The target is a Cro/C1-type HTH domain-containing protein from Desulfonema limicola.

Target sequence: MVKFNLKKLISEQEFKEKRRISVREISEITGISKTTLSLIANSKGDYKTNSENIEKLCQYFNCTPNDLMTIVPDPPDGGEQREGEKVK

Starting binder: PDIDDLFDMDDEKKQIELLDEYLEAIKQMGKGQSPSGSIDDEDAVELFELLAYYAKRNGKSSKAKKTMEAALKKLPPSAQAAAQRAIDQLQ

Every structure and binding outcome here is a computer prediction, not a measurement.

Problem: How does the binder mutant D2S/E46D compare with the starting design?

Solution: It ranks higher and becomes the working design. The shorter D46 gives up contact with target S33 and a hydrogen bond to the backbone of target K34, but keeps the K34 salt bridge and its own backbone bond to target T35. Binder E49 now also rests against T35. Position 2 has no lasting contact either way, so a better fit at 46 is the likelier cause.

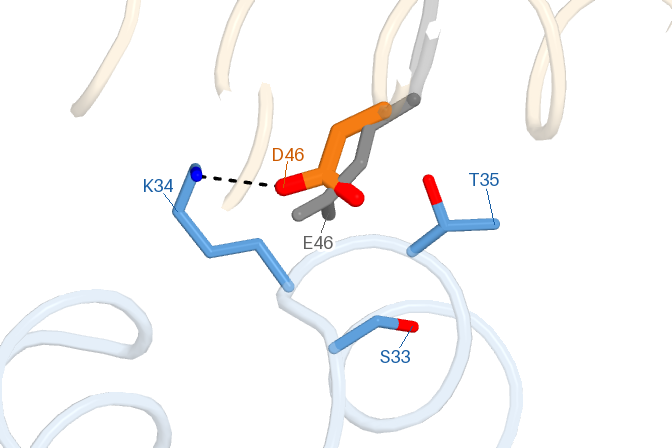
E46D beside target S33, K34 and T35, with the old side chain gray, the new one orange and target residues blue. These views use one predicted model apiece and draw its polar contacts as dashes; some don't hold up in repeat predictions, and the text doesn't count them.

Problem: What does M9A/D10P/E42K/R57K do to the working design?

Solution: It ranks far lower, with no reliable binding arrangement. Binder M9 had a backbone hydrogen bond to target N42, while D10 and R57 formed salt bridges with target K7 and D46, respectively. E42K puts a positive charge near target K34, so repulsion is plausible, though no substitution is tested alone.

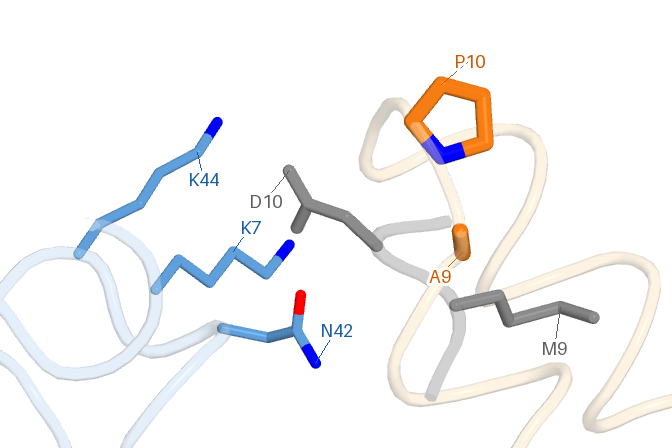
M9A and D10P near target K7, N42 and K44.

Problem: How does D10N/L50Q fare?

Solution: Predicted binding is much worse, and the binder cannot be placed with confidence. D10N removes the charge that paired with target K7. L50Q makes a hydrophobic contact with target T35 and L39 polar, which probably suits that surface poorly.

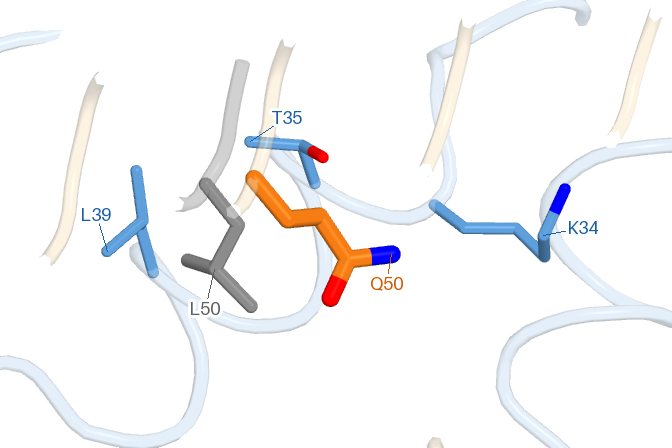
L50Q overlaid on the earlier pose, with target K34, T35 and L39.

Problem: What happens with M9A/D10P/S38P/A82G?

Solution: This mutant ranks far lower. The binder shifts: its A9 bonds to target K7 instead of N42, P10 loses the salt bridge, and its F7 leaves target K34, T35 and S38. Binder positions 38 and 82 make no steady contact, but proline and glycine may alter the backbone that positions the interface.

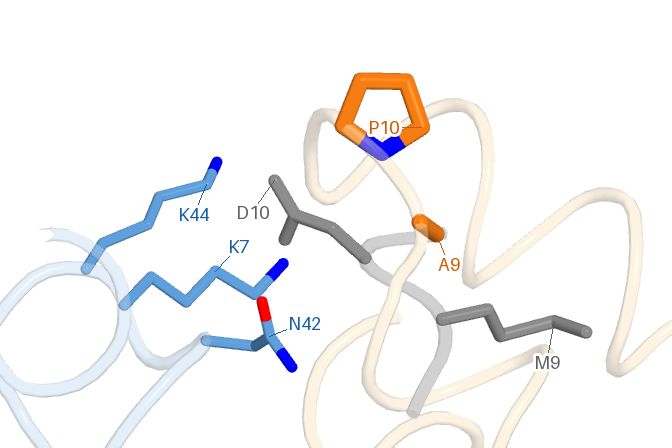
M9A and D10P with target K7, N42 and K44.

Problem: What about D10P/R57K on their own?

Solution: The ranking is essentially unchanged, so the working design stays. P10 trades the salt bridge with target K7 for a backbone hydrogen bond, and K57 still pairs with target D46. This pair alone therefore does not account for the drop with M9A/D10P/E42K/R57K.

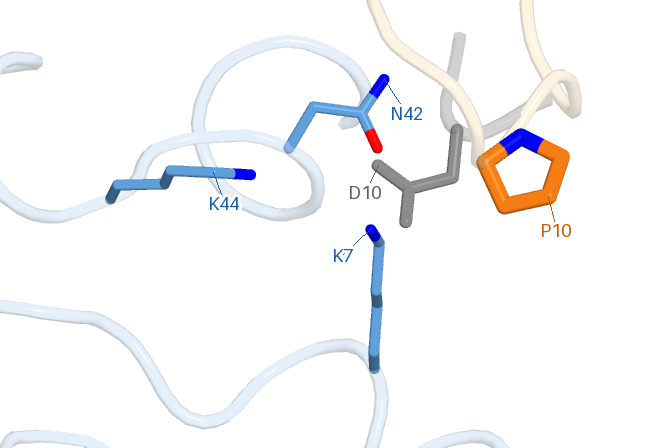
D10P beside target K7, N42 and K44.

Problem: How does M9A/K66A compare?

Solution: It is predicted to bind far worse, with no dependable pose. The contacts do not explain this: binder M9 bonded to target N42 through its backbone, which alanine shares, and K66 in helix 4 had no lasting contact.

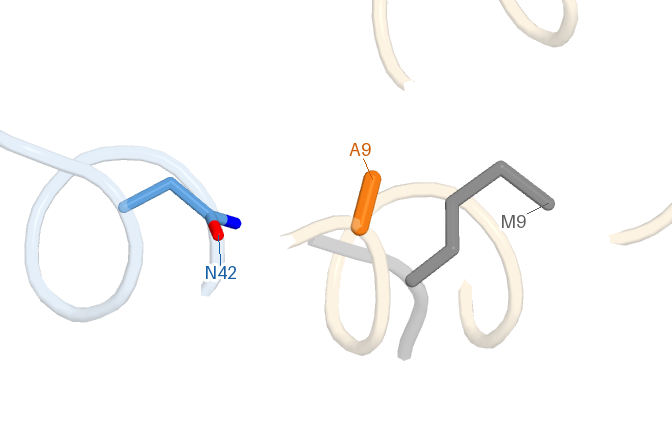
M9A next to target N42.

Problem: What is the effect of F7L/E49Y/L50K/Y53L?

Solution: The mutant ranks much lower, and its placement is uncertain. Binder F7 lay against target V23, K34 and T35, while E49, L50 and Y53 in helix 3 together covered target T35, L39 and Y47. Removing two aromatic rings and putting a charge at 50 probably spoils this packing, though the blame cannot be divided.

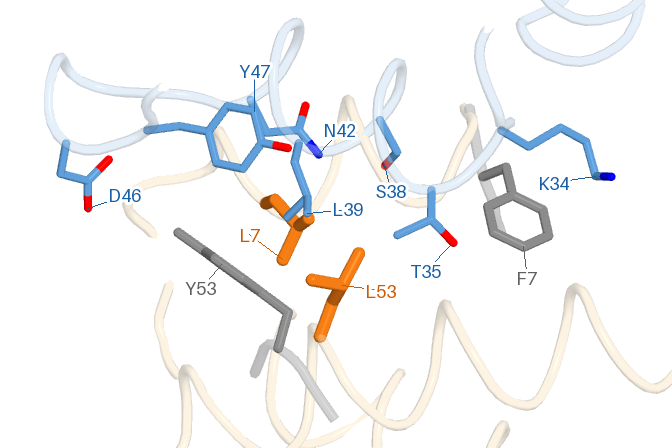
F7L and Y53L overlaid on the earlier pose, with target K34, T35, S38, L39, N42, D46 and Y47.

Problem: Where does D4W/F7D/Y54I/R57Y land?

Solution: It ranks far below the working design and finds no convincing pose. D4W and R57Y remove the charges that paired with target R24 and D46. F7D puts a carboxylate where a ring met target V23, and Y54I reshapes a contact with target L39. Any of these could be costly.

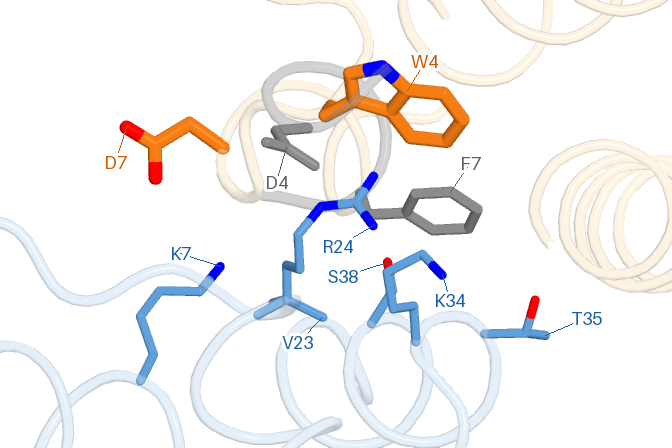
F7D and D4W overlaid on the earlier pose, with target K7, V23, R24, K34, T35 and S38.

Problem: What comes of F7V/Y53F?

Solution: Predicted binding is far worse, again without a trustworthy pose. Valine stays hydrophobic but may be too small to span target V23, K34 and T35. Y53F also removes a hydroxyl from the ring beside target L39 and Y47, so position 7 may not be solely responsible.

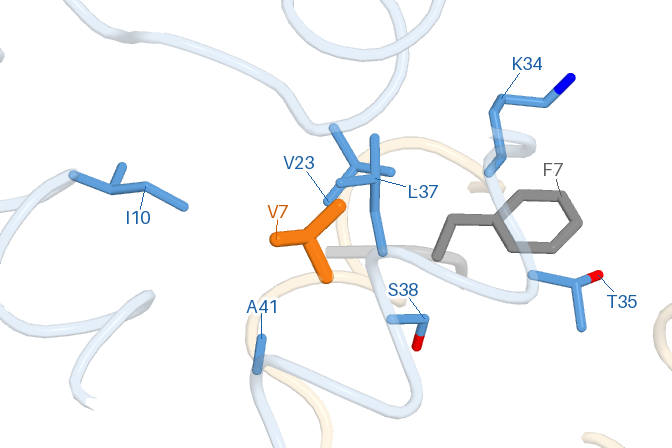
F7V overlaid on the earlier pose, with target I10, V23, K34, T35, L37, S38 and A41.

Problem: How does D46E/E49S perform?

Solution: It ranks lower. Binder E46 regains target S33, hydrogen bonds to the backbone of target K34 and T35, and keeps its salt bridge, while S49 still touches T35. Added contacts thus need not help. The result fits a preference for aspartate at 46, although E49S may contribute.

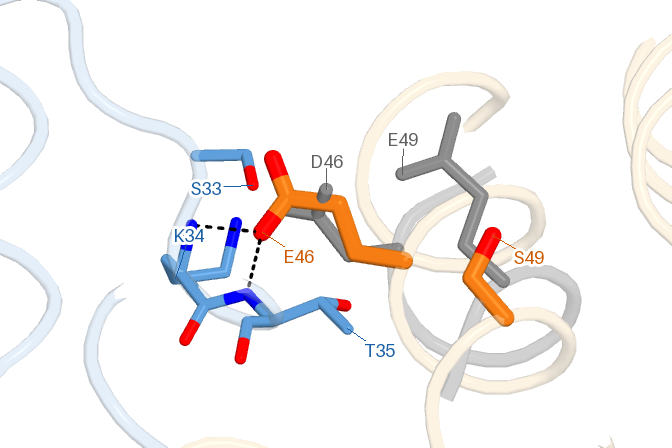
D46E and E49S beside target S33, K34 and T35.

Problem: What does R57K/S61R do?

Solution: This mutant ranks higher, and both substitutions enter the working design. K57 preserves the salt bridge with target D46, and position 61 in helix 4 has no steady contact before or after. The contacts leave the gain unexplained.

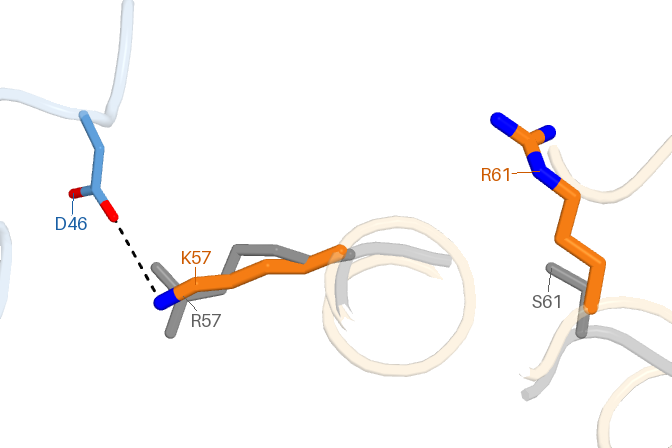
R57K and S61R, with target D46.

Problem: How does M9A/A82G fare?

Solution: It ranks about level and is not kept. A9 only grazes target N42, and binder F7 loses its backbone bond to target S38, while D10 gains one to target K7. Position 82 remains out of contact. Alanine at 9 therefore seems tolerable in this background.

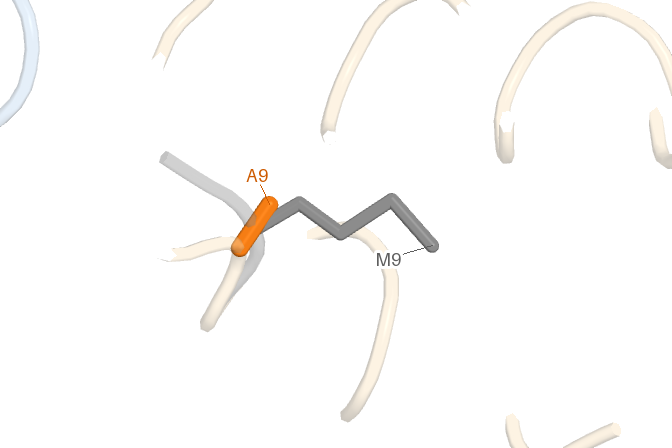
M9A, with no target residue close enough to draw.

Problem: What happens with M9A/D10P/G37P/A82G?

Solution: It is predicted to bind better and becomes the working design. A9 keeps the backbone bond to target N42, and P10 makes one to target K7, which D10 only brushed. Binder E42 gains a salt bridge with target R24. P37 and G82 make no steady contact. The prolines may steady their loops, but neither can be credited alone.

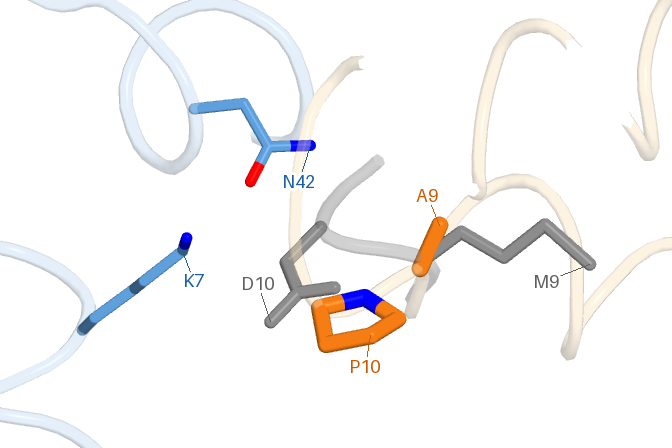
D10P and M9A beside target K7 and N42.

Problem: How does D8M/Y53F compare?

Solution: It ranks far lower. M8 touches target V23 and A41, but loses D8's contact with target S22 and its hydrogen bond to the V23 backbone, which methionine's side chain cannot replace. F53 keeps target L39 but loses Y47. Binder D4's salt bridge with target R24 also goes, so the damage may be shared.

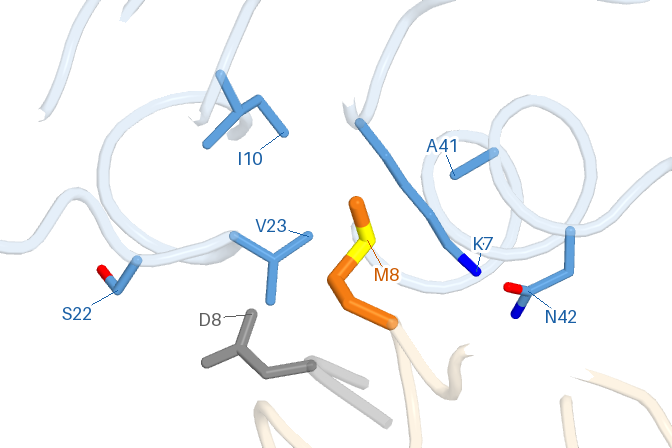
D8M among target K7, I10, S22, V23, A41 and N42.

Problem: What is the effect of E12D/D46E?

Solution: The ranking falls sharply. In a shifted pose, E46 touches target K34 but lacks the salt bridge and the bond to target T35, and binder F7 leaves both residues. Position 12 only skims the target either way. Both mutants restoring E46 rank lower, suggesting that its extra length fits less well.

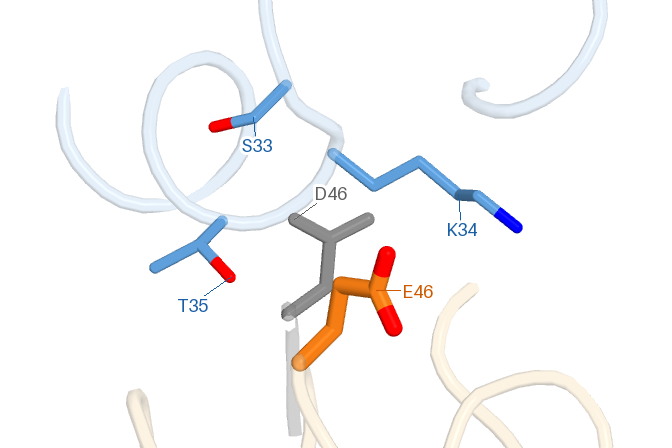
D46E near target S33, K34 and T35.

Problem: Where does E42M/L47F land?

Solution: It is predicted to bind much worse. Uncharged M42 cannot pair with target R24, and as the binder moves, its D4 loses that salt bridge too and its F7 slips off target K34 and T35. Binder position 47 has no steady contact, though a bulkier ring might disturb helix 3 from within.

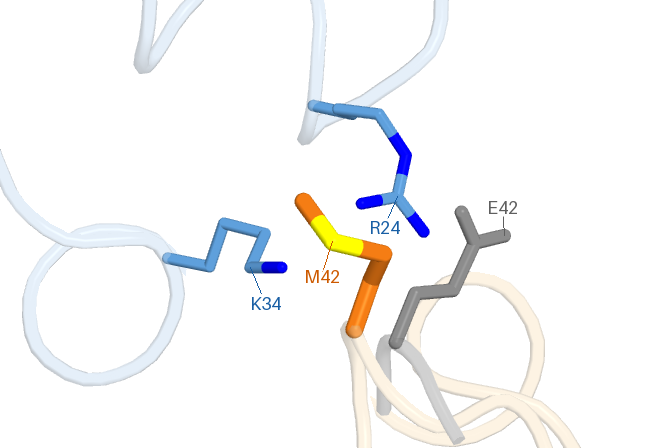
E42M with target R24 and K34, the old binder overlaid on the new pose.

Problem: What comes of D46K/Y54F?

Solution: The mutant ranks far lower and has no well-defined pose. D46K turns the partner of target K34 into a like charge, making repulsion a likely cause. Y54F keeps the ring that lay against target L39 but drops its hydroxyl, with an effect that cannot be separated.

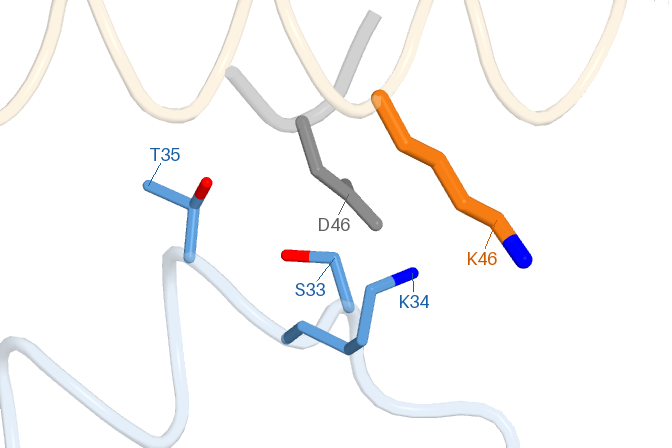
D46K overlaid on the earlier pose, with target S33, K34 and T35.

Problem: How does K63E/Q89E perform?

Solution: It ranks about the same and is not adopted. These positions, in helices 4 and 5, have no lasting target contact, which probably explains why the charge changes matter little. Binder Q15 loses a hydrogen bond to target N42 without evident cost.

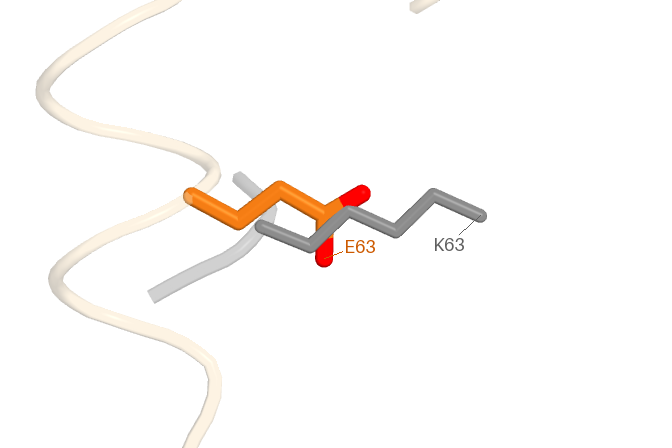
K63E, with no target residue near enough to show.

Problem: What does P10A/Y54Q do?

Solution: It ranks much lower. A10 retains the backbone bond to target K7, but Q54 hardly reaches target L39, where the tyrosine ring had rested. Binder Q15 and E42 lose their bonds to target N42 and R24, respectively. Lost packing is a plausible cause, as is a looser loop without proline.

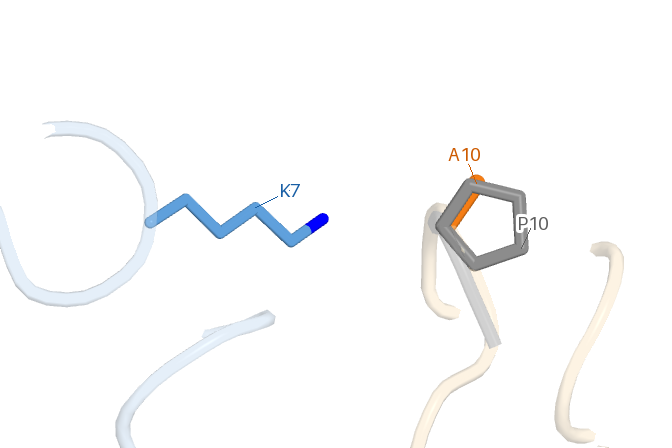
P10A beside target K7.

The best design overall carries D2S/M9A/D10P/G37P/E46D/R57K/S61R/A82G. It ranks far higher than the start and has a confidently predicted interface.

Final sequence: PSIDDLFDAPDEKKQIELLDEYLEAIKQMGKGQSPSPSIDDEDAVDLFELLAYYAKKNGKRSKAKKTMEAALKKLPPSAQAGAQRAIDQLQ

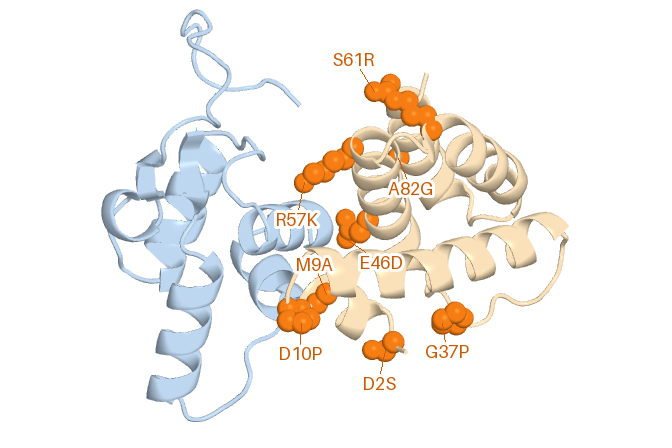
The final complex, with the target pale blue, the binder pale orange and side chains that differ from the start as orange spheres.

The predictions favor a binder with a hydrophobic center bordered by complementary charges, although all substitutions were tested in combination. F7 provides a large ring against target V23, K34 and T35, and L50, Y53 and Y54 cover target L39, with Y53 also reaching target Y47. Acidic binder residues at 4, 42, 43 and 46 meet target R24 and K34, with aspartate preferred at 46, while a basic residue at 57 pairs with target D46. Binder D8 hydrogen bonds to the backbone of target V23, Q15 to target S38 and N42, and the backbone of A9 and P10 to target N42 and K7.

The predictions disfavor mutants that shrink the ring at 7, make 50 or 54 polar, replace Y53 or D8, or remove or reverse the negative charges facing target R24 and K34. Positions outside the interface also call for care, since changes there accompany both gains and large losses.